Fitting a minibinder to the strands and loops of a GNAT acetyltransferase

How does a small helical protein hold a surface that mixes greasy side chains, exposed backbone and a positive charge? Nonpolar groups need close cover, while polar ones need partners to replace the water they lose. That is the problem at this site on a GNAT family N-acetyltransferase from Actinomycetes. All structures and outcomes here are computed, and none was measured in an experiment.

The target: MTFLSAARPCQTGTPSLTVTSYGDPEARRLARALHAEQVAVYGFADDPDDTPASHFELPQGLFIVARCDESPEAVGCGGWRLLSPGTAEIKRMYVTQEGRGGGIGRQILEHLESHAVSRGVIRMVLETGVRNDAALALYRRCGYQPCPSYVPGRDSSVNRAMVKRLPWTGC

The 82-residue starting binder: NKRSIREILEDIYYAAEDGDREAAMEAYEEFVDDYPDELESPEIQEYLEALEEAVDKNNPGRVRNAIIFLLRDLLGDDDFLR

Predicted structure:
Amino acid sequence: MTFLSAARPCQTGTPSLTVTSYGDPEARRLARALHAEQVAVYGFADDPDDTPASHFELPQGLFIVARCDESPEAVGCGGWRLLSPGTAEIKRMYVTQEGRGGGIGRQILEHLESHAVSRGVIRMVLETGVRNDAALALYRRCGYQPCPSYVPGRDSSVNRAMVKRLPWTGC
Amino acid sequence: NKRSIREILEDIYYAAEDGDREAAMEAYEEFVDDYPDELESPEIQEYLEALEEAVDKNNPGRVRNAIIFLLRDLLGDDDFLR
């Protein structure tokens, strides 16, 4: 089945970003869509349920969904969670086919970074597939650089860890 | 007569949030002095080092983060500042 190709890009304004529980049906729909896409492209993917929903809740994390003005359904998502007092991890970054082409992924990422900075995070890490050229390009444009894996047992031939130092401003 | 772990850690946070680095460091020292046995593990020591640095750098968000990990590992408590 093919969706109509006349999907409206989210370019008439900034997408709305909403804090959402990772257990919410909308977040689960997006997490499952991400999982299915990764399995279809790479043959494997982390189970969305391997990360407890509480890891994406204040005070130790955040999860958000993105919506375009023209669509009632969310078109993207992402979250951060603490790994240590100064380090957080980006997880579950996804933009639907309908939402692509308008910079929604960058806007989600920048919002998560800004929020994490306000919560004391000074370093952000993430993993993505080495073959996920779109994600790698996004992260590089946003200032992420390759780093050694921070996950024990991770296969660097299929996963790329990346890191960004976040600015901290004291008073 | 020593204050509980939670009481001292909360005082560290609220002093840091007020920008009172001296009070936060005094409470940190009380914590380390009063609970030497509880703080022996390498993982706890890592969180203590992060806490001390966060206090020294006047970063109350990072102070809160270190306390979250400490309360979880020492007391099984994941409710701090929810």
């Amino acid at each position: 089945m093919t969706f109509l190709s006349a999907a409206r890009p989210c370019q008439t304004g900034t997408p709305s970003l909403t804090v959402t529980s990772y257990g919410d049906p909308e977040a689960r729909r997006l997490a499952r869509a991400l999982h299915a896409e990764q399995v279809a492209v790479y043959g494997f993917a982390d189970d969305p349920d391997d990360t407890p929903a509480s890891h994406f809740e204040l005070p130790q994390g955040l999860f958000i969904v993105a919506r375009c003005d023209e669509s009632p359904e969310a078109v993207g998502c992402g979250g951060w969670r603490l790994l240590s007092p100064g380090t957080a991890e980006i997880k579950r970054m996804y933009v639907t086919q309908e939402g692509r082409g308008g910079g929604i992924g960058r806007q989600i990422l920048e919002h998560l970074e800004s929020h994490a900075v306000s919560r004391g995070v000074i370093r952000m890490v993430l993993e993505t597939g080495v073959r996920n050229d779109a994600a790698l390009a996004l992260y590089r444009r946003c200032g992420y650089q390759p780093c050694p894996s921070y996950v024990p047992g991770r296969d660097s031939s299929v996963n790329r860890a990346m890191v960004k130092r976040l600015p901290w401003t004291g008073c | 007569n020593k204050r509980s772990i939670r009481e001292i850690l909360e005082d560290i946070y609220y002093a840091a949030e007020d920008g009172d680095r001296e009070a936060a460091m005094e409470a940190y020292e009380e914590f380390v002095d009063d609970y030497p046995d509880e703080l022996e593990s390498p993982e706890i020591q890592e969180y203590l080092e992060a806490l001390e640095e966060a206090v020294d750098k006047n970063n109350p968000g990072r102070v809160r983060n270190a306390i979250i990990f400490l309360l979880r590992d020492l007391l099984g408590d994941d409710d701090f500042l929810r």

Initially, binder Y47 and A50 in helix 4 rest on target P85. From helix 5, F69 covers target L82 through P85, N65 hydrogen bonds to the backbone of target P85 and R119, and R64 also bonds to the R119 backbone. Each round makes replacements in the parent sequence, the best binder so far, and is compared with it.

What follows from Y to W at position 47 and K to A at position 57? Result: the variant is expected to be a stronger binder, and becomes the parent sequence. The larger ring of W47 reaches target S84 as well as P85, which may help. Position 57 grazes target W168 either way, and binder N59 gains a hydrogen bond to the backbone of target G120.

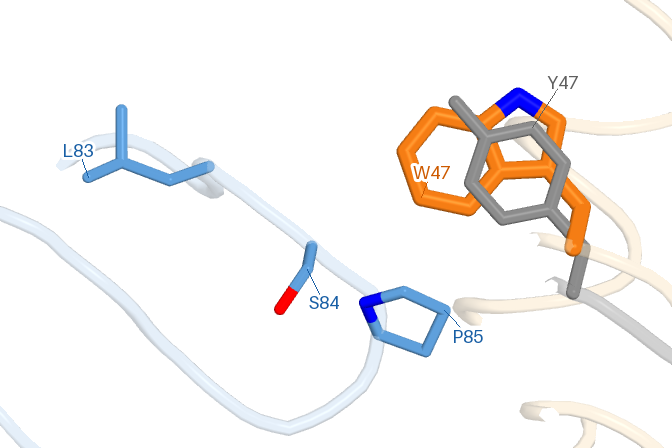
Y to W at position 47 beside target L83, S84 and P85, with the old side chain gray, the new one orange and the target blue. Here and below, any dashes link polar atoms that lie close in one sampled model; a bond that most other predictions lack is treated as absent in the text.

How do N to S at position 58 and F to H at position 69 fare? Result: a much weaker binder is expected, and no reliable binding arrangement emerges. Loop residue N58 only brushes target W168, whereas F69 lies along target L82, L83 and S84. Histidine, smaller and more polar, may suit that strand poorly.

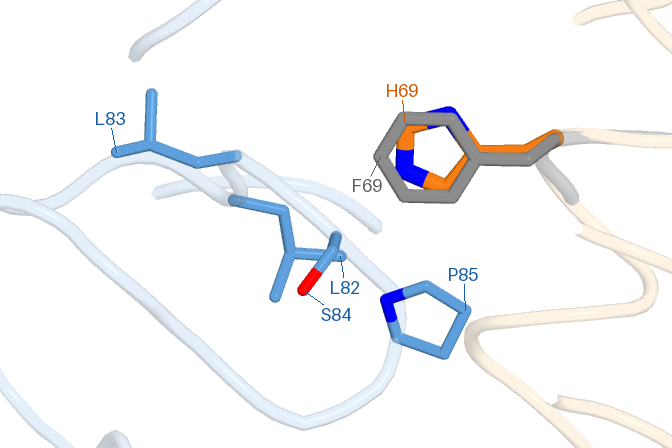
F to H at position 69, overlaid on the parent pose by target L82 through P85.

What about A to R at position 50 with R to H at position 62? Result: this pair is expected to bind far more weakly, and its placement is uncertain. Arginine may be too large where A50 meets target P85, and histidine may fall short of R62's reach across target G86, G120 and I122.

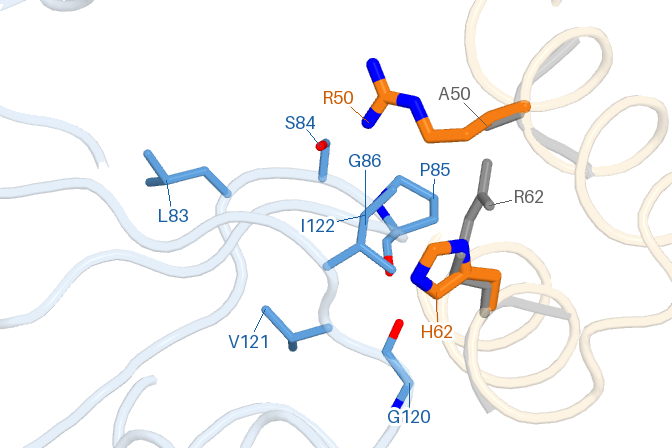
R to H at position 62 and A to R at position 50, overlaid on the parent pose near target P85, G86, G120 and I122.

Now suppose W to L at position 47 accompanies R to Y at position 62? Result: we get a new parent sequence, expected to be a stronger binder. Y62 keeps the arginine's contacts and adds target P85, plausibly because a flat ring fits well against proline and glycine. L47 touches target P85 but not S84, and binder N59 loses its hydrogen bond. Those losses point toward tyrosine as the gain, though it is not tested alone.

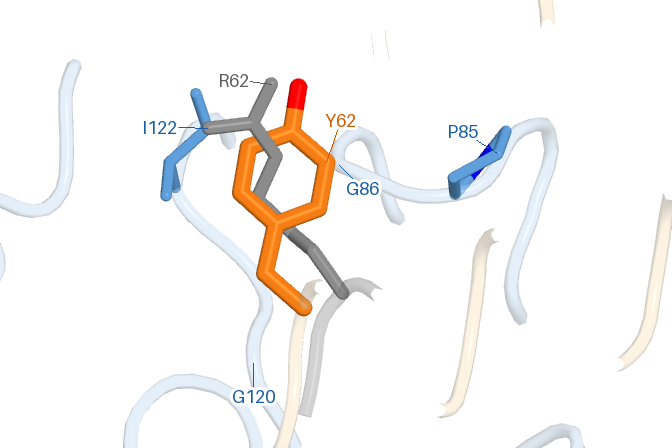
R to Y at position 62 among target P85, G86, G120 and I122.

What comes of D to E at position 33 and P to A at position 60? Result: the expectation is a much weaker binder. Position 33, in helix 2, has no lasting target contact either way, and position 60 loses a faint one with target W168. The binder shifts, and R64 loses its bond to the target R119 backbone. Proline may help shape the start of helix 5, but the contacts explain little.

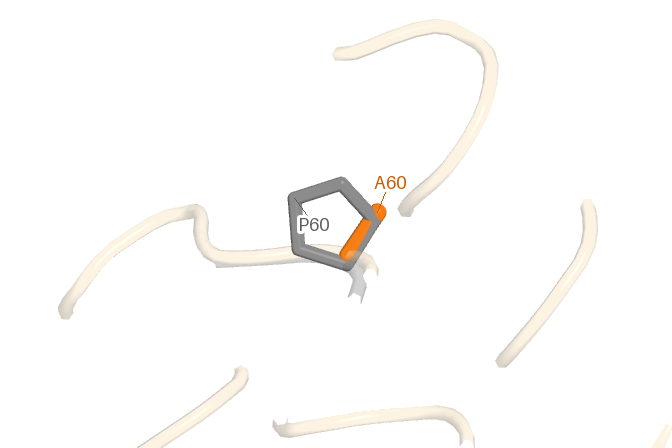
P to A at position 60, with the old binder laid onto the new pose.

And A to Q at position 57 with F to L at position 69? Result: binding is expected to be far weaker. A backbone hydrogen bond between position 57 and target W168 disappears. L69 still meets target L82 through P85, but the binder moves, bringing I68 against target Q60 and breaking R64's bond to target R119. Touching the same residues need not mean holding the same position.

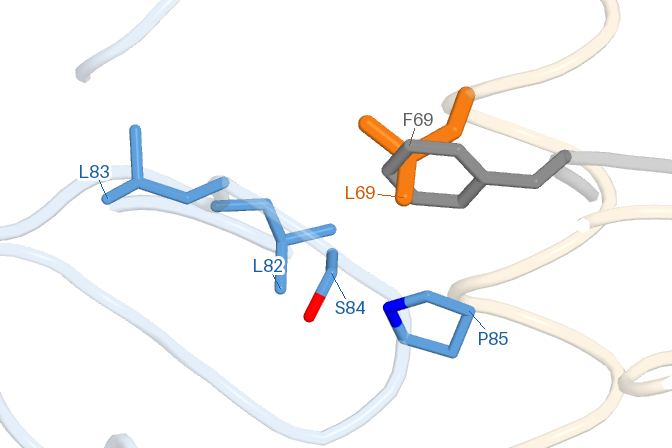
F to L at position 69 against target L82 through P85.

Where do R to I at position 64 and F to R at position 69 lead? Result: to an expected binder much weaker than the parent, without a dependable pose. Isoleucine removes a positive charge near target R119, but its side chain cannot hydrogen bond. Meanwhile, arginine at 69 would bring charge to the target's leucines.

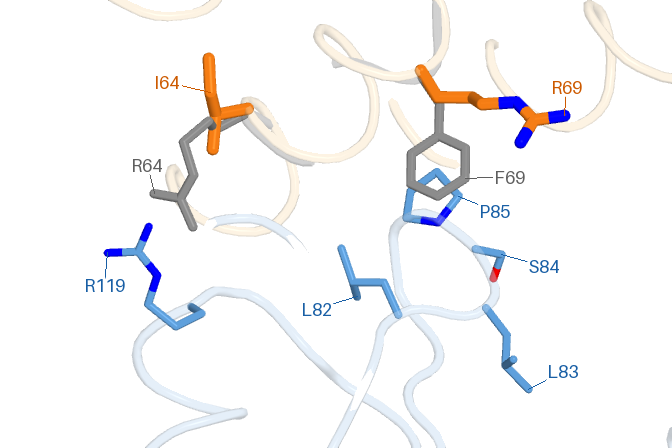
F to R at position 69 and R to I at position 64, overlaid on the parent pose by target L82 through P85 and R119.

What happens with S to E at position 4, L to W at position 47, G to A at position 61 and I to N at position 68? Result: this is expected to be a stronger binder, and all four replacements enter the parent sequence. W47 regains target S84. A61 settles against target R119, which glycine only skimmed, and alanine may also steady helix 5. N68 largely withdraws from target P59, while binder F80 now meets target P59 and Q60. Position 4 stays off the interface. No single replacement can claim the gain.

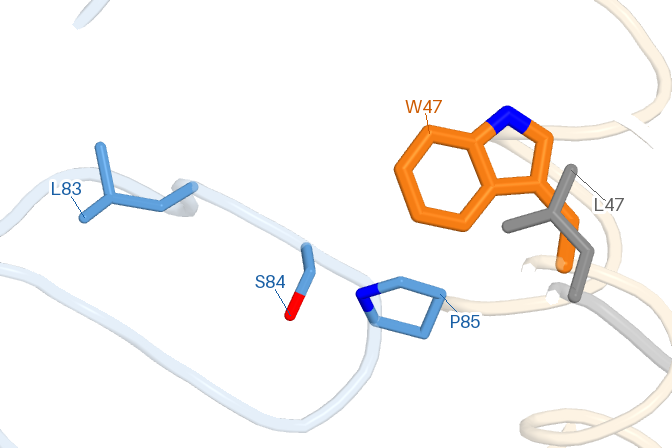
L to W at position 47 next to target L83, S84 and P85.

How does the binder take A to K at position 57 and N to P at position 65? Result: it is expected to be far weaker, with no trustworthy placement. Lysine occupied 57 in the starting design, so suspicion falls on proline, which disrupts helices and cannot supply N65's hydrogen bonds to the target backbone.

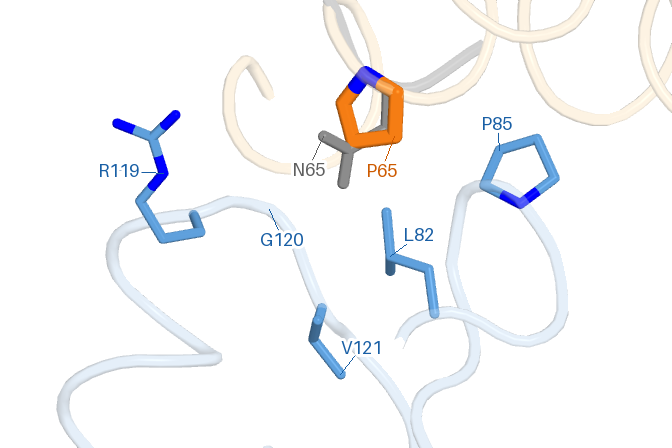
N to P at position 65, overlaid on the parent pose near target L82, P85 and R119.

What if N to D at position 59 joins F to L at position 69? Result: expected binding drops sharply. D59 leaves target W168, L69 misses target L83, and the binder shifts. Binder R64, N68 and R72 gain contacts with target R119, Q60 and H55, respectively. However, W47 loses target P85, A61 loses target R119 and Y62 loses target G120, which appears to be a poor trade.

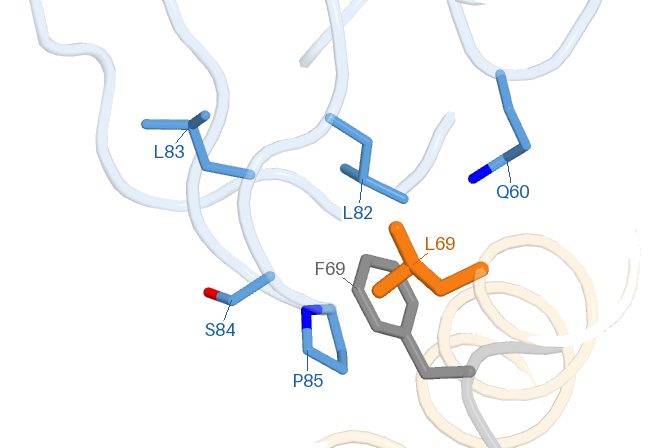
F to L at position 69 near target Q60 and L82 through P85.

What is the effect of A to K at position 50, A to T at position 61, Y to N at position 62 and F to K at position 69? Result: a far weaker binder is expected, and its position is unresolved. Two rings that cover target P85 give way to polar side chains, and alanines against target P85 and R119 grow bulkier. Lost cover and crowding could both contribute.

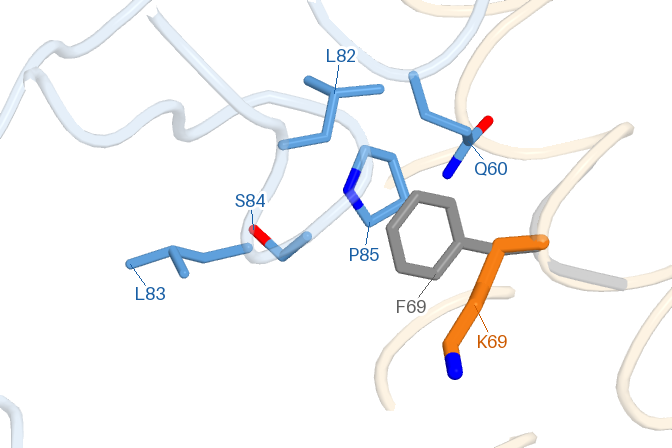
F to K at position 69, overlaid on the parent pose by target Q60 and L82 through P85.

How about N to R at position 59, N to M at position 65, F to V at position 69 and L to Q at position 81? Result: this set is expected to bind much more weakly, and finds no convincing pose. Methionine lacks the amide that bonds to target P85 and R119, and valine offers the strand less surface. The parent's contacts from N59 to target W168 and, faintly, L81 to target P59 are also at stake.

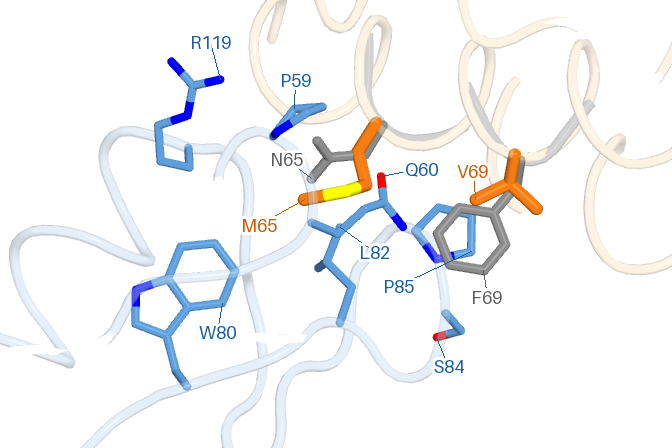
N to M at position 65 and F to V at position 69, overlaid on the parent pose near target L82, S84, P85 and R119.

What do N to R at position 65 and F to Y at position 69 bring? Result: the variant is expected to be a much weaker binder, with an uncertain pose. Arginine can hydrogen bond, but may be too long for N65's place between target P85 and R119. Tyrosine adds a hydroxyl that would need room and a partner.

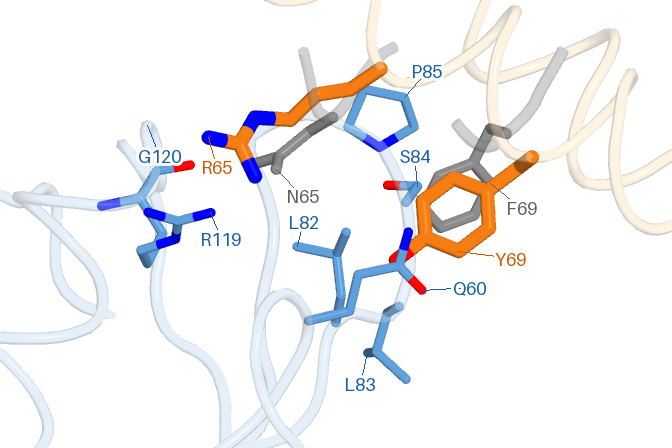
N to R at position 65 and F to Y at position 69 near target L82, P85 and R119.

And A to N at position 57, Y to F at position 62, F to Y at position 69 and L to N at position 81? Result: expected binding is far weaker, and no clear placement emerges. Positions 57 and 81 have only glancing target contacts in the parent, so moving a hydroxyl from ring 62 to ring 69 may matter more. The contacts do not show why.

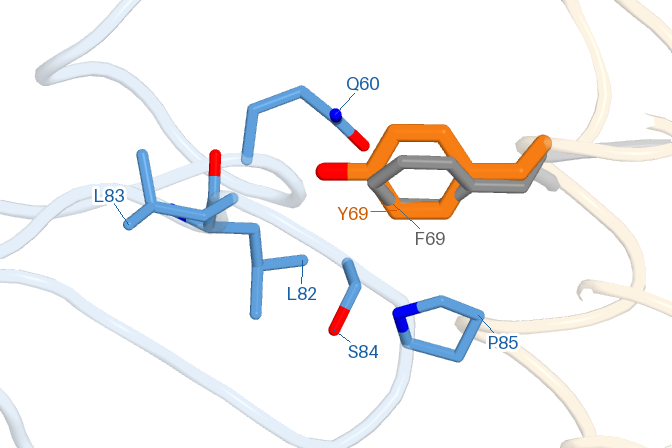
F to Y at position 69, overlaid on the parent pose by target Q60 and L82 through P85.

What follows A to K at position 50, E to R at position 53, Y to L at position 62 and R to M at position 64? Result: a much weaker binder is expected, with no settled pose. Lysine may crowd target P85, leucine lacks Y62's flat face, and methionine forfeits R64's side-chain hydrogen bonding. Position 53, just touching target I122 in the parent, also reverses charge.

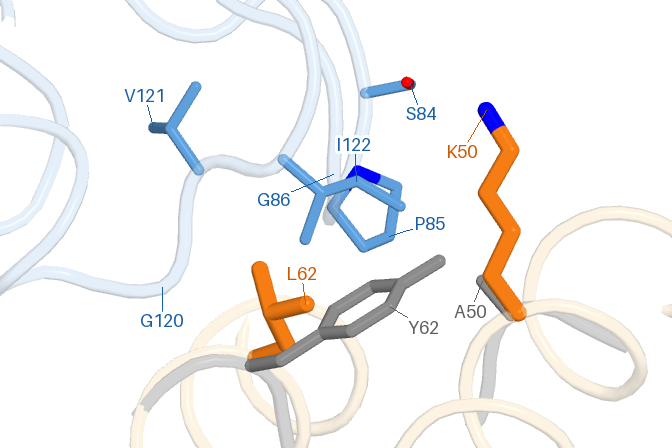
Y to L at position 62 and A to K at position 50, overlaid on the parent pose near target P85, G86, G120 and I122.

How do A to L at position 66 and F to K at position 69 turn out? Result: they are expected to make a far weaker binder, whose placement is doubtful. A66 sits against target P85, where leucine may not fit, and lysine trades the ring covering the target strand for a flexible, charged chain.

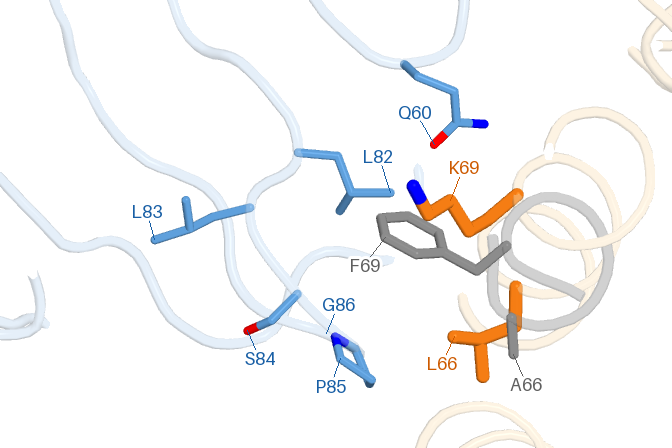
F to K at position 69 and A to L at position 66 near target L82 through G86.

The best design comes from round eight. It has a confidently modelled interface and is expected to be a far stronger binder than the start.

Its sequence: NKREIREILEDIYYAAEDGDREAAMEAYEEFVDDYPDELESPEIQEWLEALEEAVDANNPAYVRNAINFLLRDLLGDDDFLR

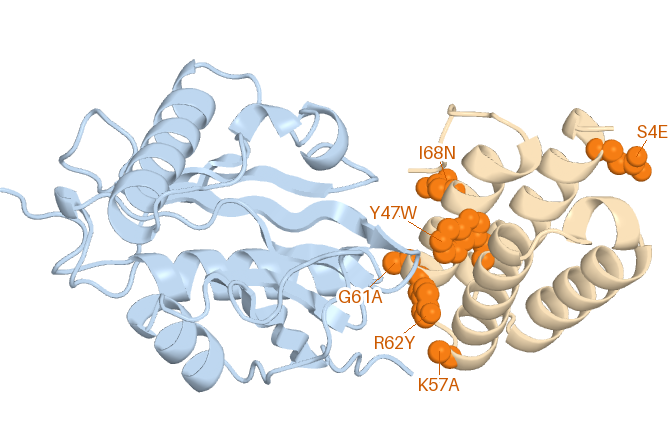
The final complex, with the target pale blue, the binder pale orange and side chains that differ from the start as orange spheres.

So what does this target want? The predictions favor surrounding its P85 with rings and small side chains. Binder F69 covers the target's L82 through P85, Y62 spans its P85, G86, G120 and I122, and W47 meets its S84 and P85, although leucine also serves at 47. Alanines at 50 and 66 leave room for the proline, and another at 61 meets target R119.

They also favor keeping binder N65 and R64 for hydrogen bonds to the target backbone, despite R64's like charge beside target R119. At the edges, binder N59 meets target W168, and F80 meets target P59 and Q60.

The predictions argue against bulk at 50 or 66, losing those hydrogen bonds, and replacing F69, even with leucine or tyrosine. Every variant lacking F69 is expected to bind far more weakly, but each carries other replacements too, so these preferences remain inferences.